The starting design was a 125-residue nanobody (VHH) against the archaeal signal recognition particle 19 kDa protein.

Target sequence: MAYDDDTAIVLWPEYFDSGLTRAQGRRLPTALCVKQPSLDMIAKGAILLDLEYRVIEDKSYPSDWPSKRGCVRVEKGKMKKSEILPKIGEILVKNQK

Starting binder: EVQLVESGGGVVQPGGSLRLSCAASGFWFIVYAMSWVRQAPGKGPEWVSSIRWDPGIELYADSVKGRFTISRDNSKNTLYLQMNSLRPEDTALYYCARDDQGTARRYGNLDFSHSSQGTLVTVSS

Folding the sequences together gives this model.
């Protein structure tokens, strides 16, 4: 029987943070990252990609555990995580003002 | 900081109308679903209505369908509840809440990280 506990992915602000090293959690080249990305920015990215999402304010990325920067959980839909991350990065950079 | 400040409560006769407002600040209003919740004296909280940023998705509790209308003005960061044909059983503290789940298709959600303090609506002769 199929089950889908893999239907969601977690988007941590650290993934998109130009001030962090990859060891600290950055997952994209710095050209696709912004300083101090917020949960609201990531949520807007999810909306523009037509993804269902949930903002979770009090969780910490493991390698940045004291920060409690939160995360945005998205339903994958038809896109792979490897497609979602760069597209979110592009949206963040484009809306950086 | 996230702030939600409601207004518009008061005393009204049965059959009357009131419009509640909820002013939001400290977050990107347009990316969150918003809800109205009420709590009658001596009772637990009751979900009333929710609205997504997608204007085609508005949900109502059965007890208020056809009488209450939820709306939002994203240019003013404001949530509204138009309450018509009010009944004594609508008497409650009404508060607004930010729904952190962007899929506010969940009927009856009461799990909010941010809510206002509430405005009293009293429906009595």
């Amino acid at each position: 029987m199929a089950y889908d506990d893999d239907t969601a992915i977690v988007l941590w602000p650290e993934y998109f943070d130009s001030g962090l090293t990859r060891a600290q959690g950055r997952r994209l080249p710095t050209a696709l990252c912004v300083k101090q990305p917020s949960l609201d920015m990531i949520a807007k990215g999810a909306i523009l990609l037509d993804l269902e999402y949930r903002v979770i304010e009090d969780k910490s990325y493991p390698s940045d555990w004291p920060s409690k920067r939160g995360c945005v959980r998205v339903e994958k839909g038809k896109m792979k995580k490897s497609e979602i991350l760069p597209k979110i990065g592009e949206i963040l950079v484009k809306n950086q003002k | 900081e996230v702030q939600l400040v409601e207004s518009g409560g008061g005393v009204v006769q049965p059959g009357g109308s009131l419009r509640l407002s909820c002013a939001a600040s400290g977050f990107w209003f347009i990316v969150y679903a918003m809800s109205w919740v009420r709590q009658a004296p001596g009772k637990g909280p009751e979900w009333v209505s929710s609205i997504r940023w997608d204007p085609g998705i508005e949900l109502y509790a059965d007890s208020v369908k056809g009488r209450f209308t939820i709306s939002r003005d994203n240019s003013k960061n404001t949530l509204y509840l138009q309450m018509n044909s009010l009944r004594p059983e609508d008497t409650a503290l009404y508060y607004c809440a930010r729904d952190d789940q962007g899929t506010a298709r969940r009927y009856g959600n009461l799990d909010f990280s941010h809510s206002s303090q509430g405005t009293l609506v009293t429906v009595s002769s």

All structures and binding effects described here were computed, not measured. Residues are numbered sequentially along each chain, not by an antibody scheme.

The binder sat across a target helix and a neighbouring strand. Its W28, V31, Y32 and W53 covered the helix between target D40 and I47. Its D100 and G102 made backbone hydrogen bonds to the strand at target V55 and Y53, while its R98 and H114 met the target loop residue E57. This design was the first baseline, meaning the best design so far, from which each round began.

## Round 1: V31→I

Binder V31 packed against target A43, K44 and I47, with a backbone hydrogen bond to target Y53. The predicted annotation for V31→I was affinity-reducing. The variant could not be placed reliably, but an extra carbon may have crowded a snug site. Valine stayed.

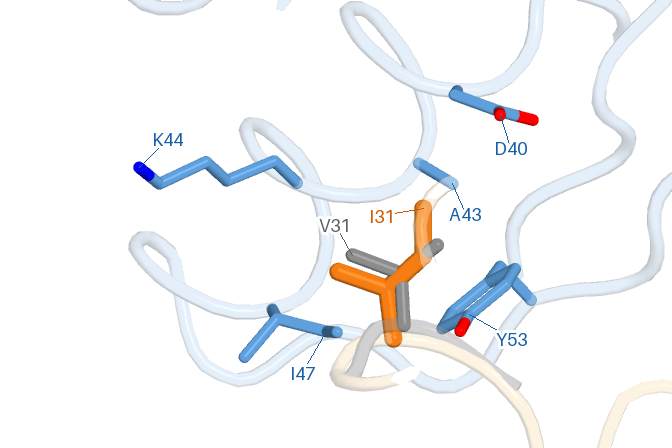
V31→I overlaid on the baseline pose, with the old side chain gray, the new one orange, and target D40, A43, K44, I47 and Y53 blue. These views use one predicted model apiece and draw its polar contacts as dashes; the description keeps to bonds found in a majority of the models.

## Round 2: V31→L

The same helix-facing valine became leucine, which branches farther from the backbone. The V31→L variant was predicted to lose much affinity and was dropped. Its placement was also uncertain, though both results suggested that the site suited a compact side chain.

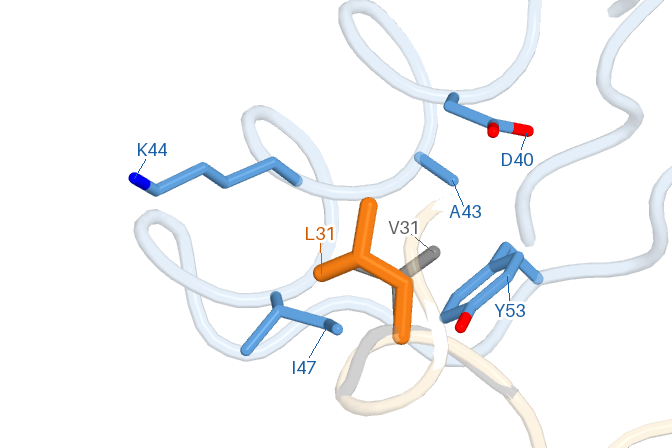
V31→L overlaid on the baseline pose, beside target D40, A43, K44, I47 and Y53.

## Round 3: I30→D

Binder I30 only grazed target I47. Computed affinity following I30→D turned out higher, and the edit entered the baseline. D30 lay at the fringe of target K44 and I47, where a negative charge near lysine probably served better than an underused hydrophobic group.

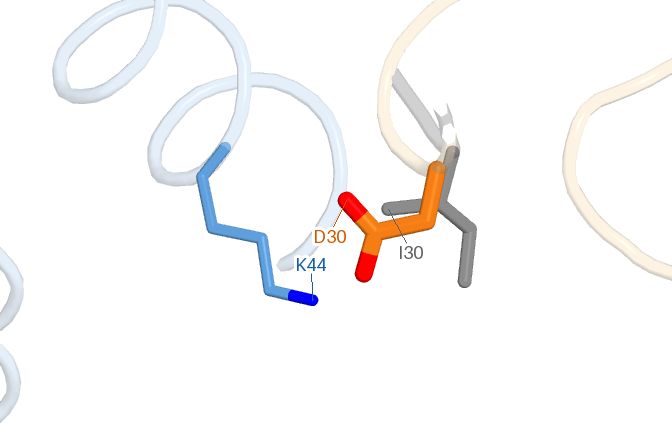
I30→D beside target K44.

## Round 4: W28→Y

Binder W28 lay against target D40, M41 and K44, with a backbone hydrogen bond to D40. Predicted binding with W28→Y worsened sharply, so tryptophan remained. No dependable pose emerged; tyrosine's single ring may have covered too little of the helix.

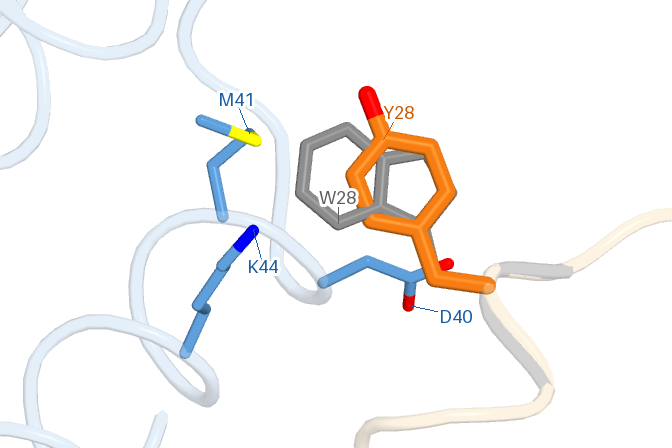
W28→Y beside target D40, M41 and K44.

## Round 5: V31→I with D30 present

Binder V31, still against target A43, K44 and I47, again became isoleucine. The edit was computed to be affinity-reducing and was set aside. I31 kept valine's contacts and added packing against target D40. More contact need not mean a better fit, and crowding remained a plausible cause.

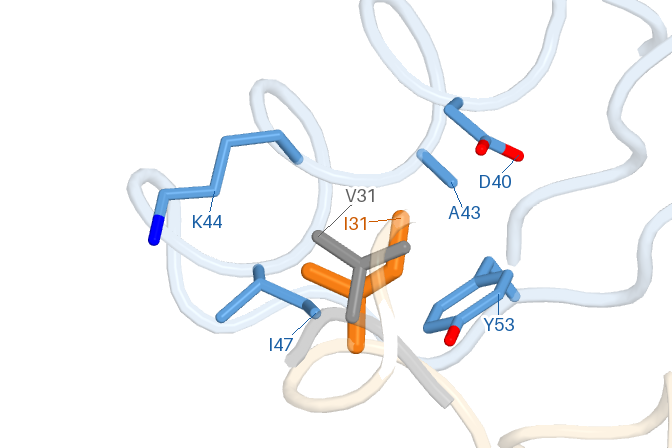
V31→I among target D40, A43, K44, I47 and Y53.

## Round 6: R98→H

Binder R98 formed a salt bridge with target E57. The R98→H variant lost a great deal of predicted affinity and was discarded. Its pose was unresolved, but histidine, shorter and mostly uncharged at neutral pH, probably could not sustain the bridge.

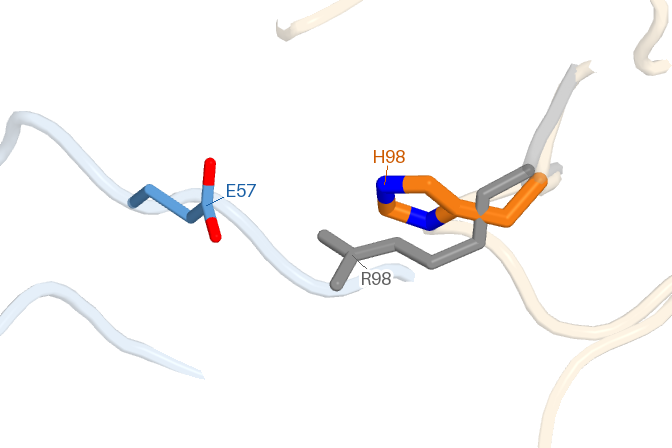
R98→H overlaid on the baseline pose, near target E57.

## Round 7: W53→Y

Binder W53 rested on target I47. Modelled affinity following W53→Y came out higher, and tyrosine was carried forward. Binder Y53 rested on the same isoleucine, so the contacts did not explain the gain. The smaller ring may simply have fitted more easily.

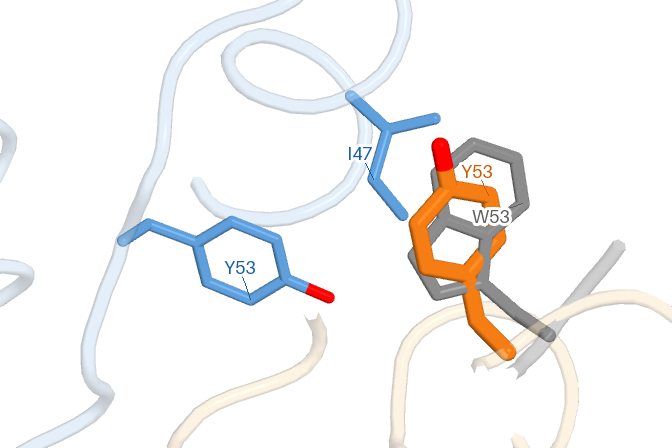
Binder W53→Y beside target I47 and Y53.

## Round 8: D100→E and R105→S

Binder D100 packed against target V55 and bonded to its backbone, close to the like charge of target E57. Binder R105 brushed target E52. Predicted binding with D100→E and R105→S worsened, and neither was kept.

E100 retained the aspartate's contacts and its unfavorable neighbour, S105 had no lasting target contact, and binder V31 lost packing against target D40. Either edit could have been responsible.

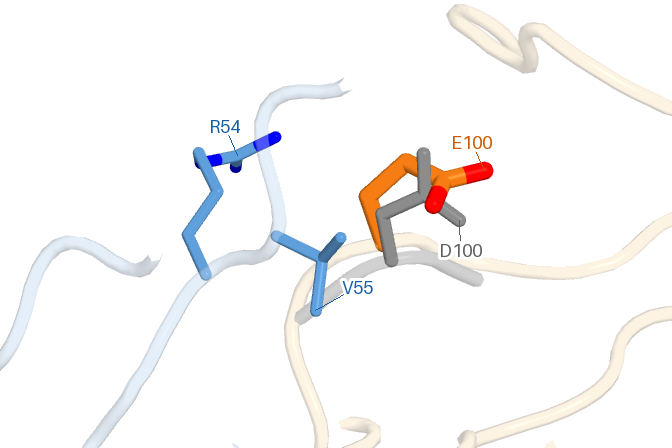
D100→E beside target R54 and V55.

## Round 9: P55→G

Binder P55 had no consistent contact with the target. The predicted annotation for P55→G was roughly affinity-neutral, leaving the baseline unchanged. G55 was similarly detached. Elsewhere, binder H114 gained packing against target E57, binder D100 escaped that residue's charge, and binder V31 lost packing against target D40. These shifts may have cancelled out.

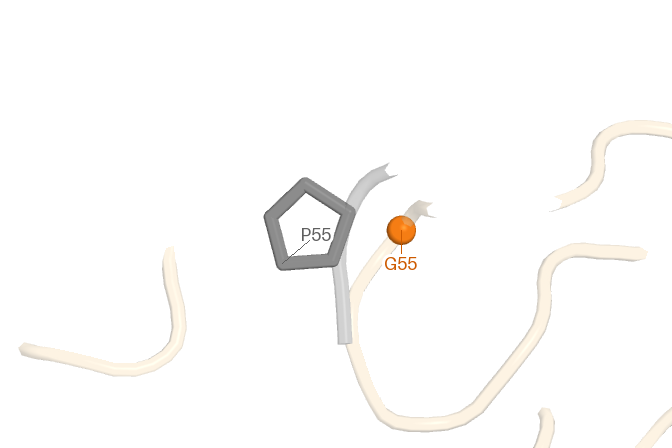
P55→G, with no target residue close enough to draw.

## Round 10: Q101→D and G102→Y

Binder Q101 hydrogen-bonded to and packed against target R54, while binder G102 skimmed target Y53. The variant carrying Q101→D and G102→Y suffered a large predicted loss and was dropped.

Binder Y102 packed against target Y53, but D101 only brushed target Y3, Y53 and R54, forming no salt bridge. The lost glutamine contacts, the added bulk or both may have been costly.

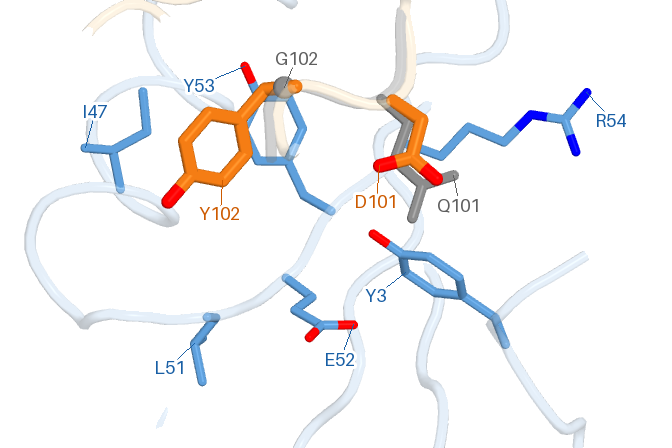
Q101→D and G102→Y with target Y3, I47, L51, E52, Y53 and R54.

## Round 11: Y32→N

Binder Y32 hydrogen-bonded to target D40 and packed against target D40 and V55. Computed affinity following Y32→N turned out far lower, so tyrosine stayed. No trustworthy pose was obtained. Asparagine can form hydrogen bonds, but was probably too short to span helix and strand.

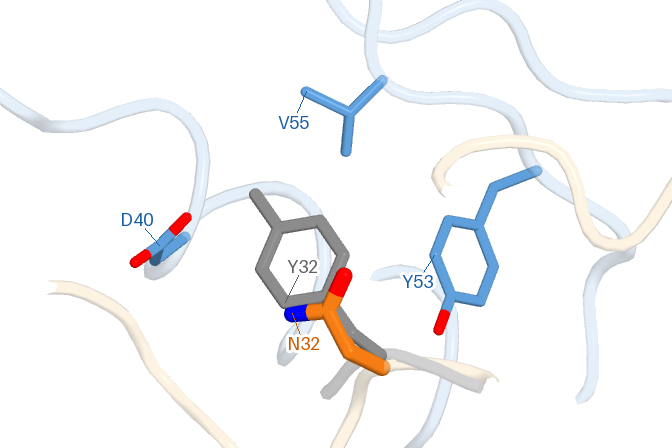
Y32→N overlaid on the baseline pose, with target D40, Y53 and V55.

## Round 12: G102→F

Binder G102, in faint contact with target Y53, was now changed alone. Modelled binding with G102→F worsened greatly, and glycine was retained. The new ring found no stable partner on the target, suggesting that the loop needed glycine's small size or backbone freedom.

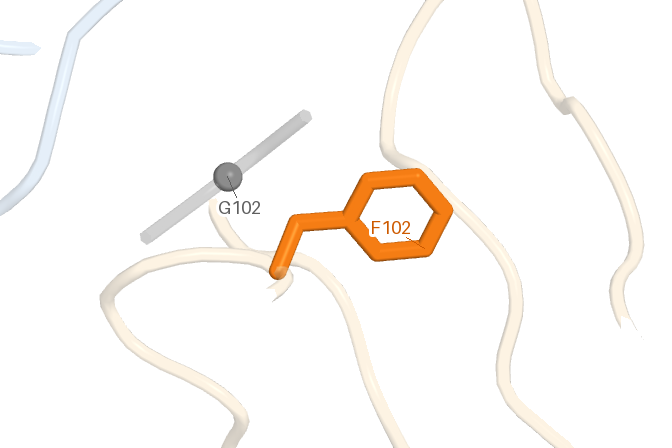
G102→F with the baseline binder overlaid on the new pose and no target residue near enough to draw.

## Round 13: R98→S

Binder R98, the salt-bridge partner of target E57, became a small, neutral serine. R98→S was predicted to be strongly affinity-reducing and was not kept. As with histidine, the binder could not be placed with confidence, consistent with a need for arginine's reach and charge.

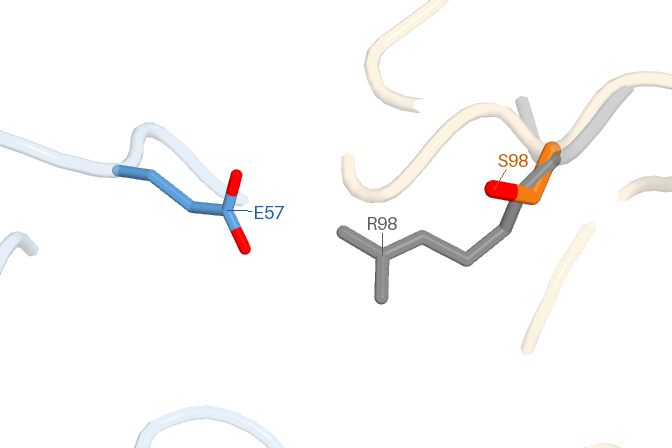
R98→S overlaid on the baseline pose, near target E57.

## Round 14: P55→G and I57→N

Neither binder P55 nor binder I57 touched the target consistently. The variant carrying P55→G and I57→N gained predicted affinity and became the baseline.

The new residues also lacked lasting target contacts, so the effect was probably indirect. Binder D100 shifted its packing from target V55 to R54, formed a salt bridge there and left the vicinity of target E57. Binder G102 gained a backbone hydrogen bond to target Y53, while binder V31 lost packing against target D40. Since P55→G alone had changed little, I57→N appeared to matter, either by itself or together with the glycine.

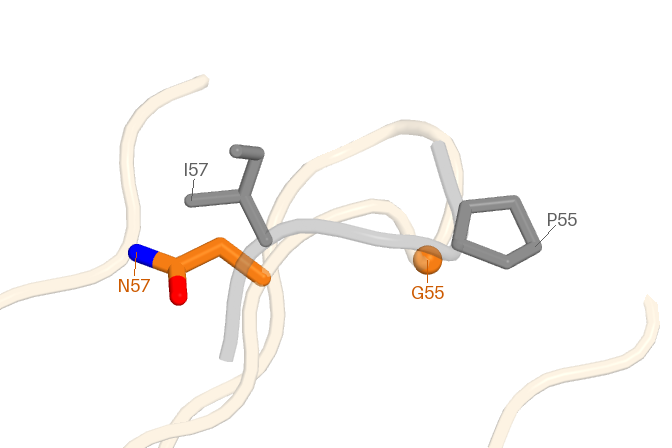
P55→G and I57→N, with no target residue within drawing range.

## Round 15: W28→H and G102→W

Binder W28 covered target D40, M41 and K44, and binder G102 had its backbone bond to target Y53. Predicted affinity following W28→H and G102→W was far lower, and the baseline stood.

H28 kept only the contacts with target D40, and W102 lost the hydrogen bond. The bridge from binder D100 to target R54 also disappeared. Reduced helix coverage and a crowded loop were both plausible causes.

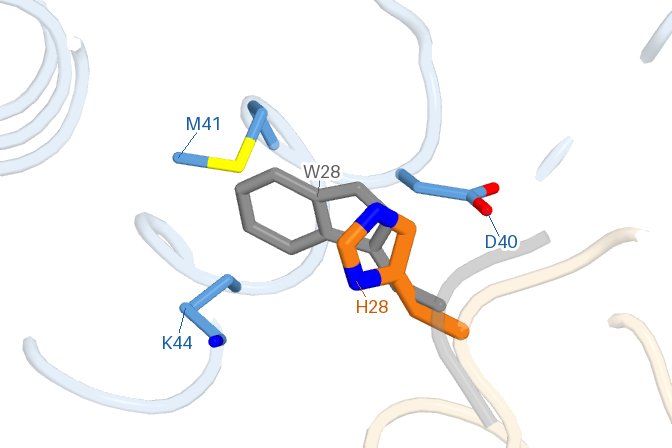
W28→H beside target D40, M41 and K44.

## Round 16: Y53→I and G102→V

Binder Y53 leaned on target I47, while binder G102 bonded to target Y53. Computed binding with Y53→I and G102→V worsened steeply, and neither was adopted.

I53 still met target I47. V102 traded the hydrogen bond for packing against target E52 and Y53, and binder D100 again lost its salt bridge. This fitted a preference for glycine, although the two edits' effects could not be separated.

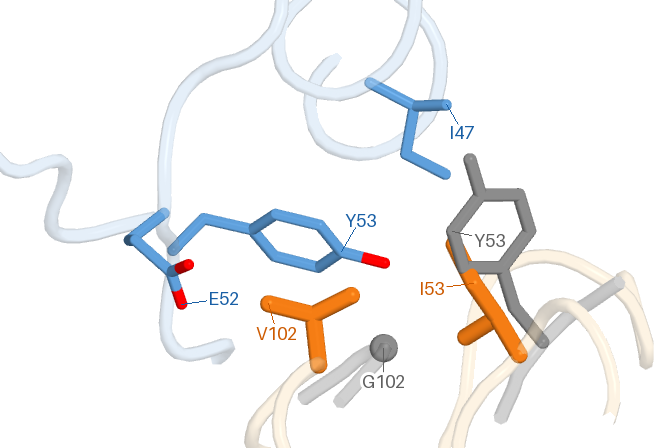
Binder Y53→I and G102→V beside target I47, E52 and Y53.

## The final design

The best design came from round 14 and carried I30→D, W53→Y, P55→G and I57→N. Its predicted binding was far better than the starting design's, and its interface was modelled with confidence.

Final binder: EVQLVESGGGVVQPGGSLRLSCAASGFWFDVYAMSWVRQAPGKGPEWVSSIRYDGGNELYADSVKGRFTISRDNSKNTLYLQMNSLRPEDTALYYCARDDQGTARRYGNLDFSHSSQGTLVTVSS

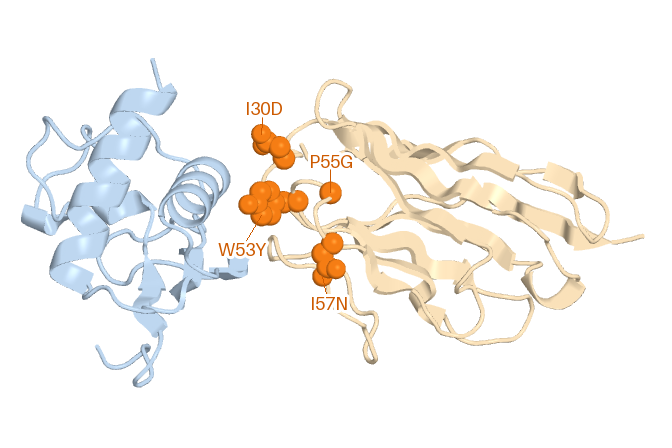
The final complex, with the target pale blue, the binder pale orange and the side chains that differ from the start shown as orange spheres.

## What this target wants

Along the helix, the predictions favored a broad tryptophan at binder position 28, a compact valine at 31, and a tyrosine at 32 linking target D40 and V55. They preferred tyrosine to tryptophan at binder 53, against target I47, and favored aspartate at binder 30, which ended in a salt bridge with target K44.

Along the strand and loop, they favored backbone hydrogen bonds supported by complementary side chains. Binder R98 and H114 engaged target E57, binder D100 and Q101 engaged target R54, and binder D100 and G102 made backbone bonds to target V55 and Y53. Away from direct contact, binder G55 and N57 were favored as a pair.

The predictions argued against enlarging binder V31, shrinking its aromatics at 28 or 32, removing its long positive side chain at 98, or adding bulk at its position 102.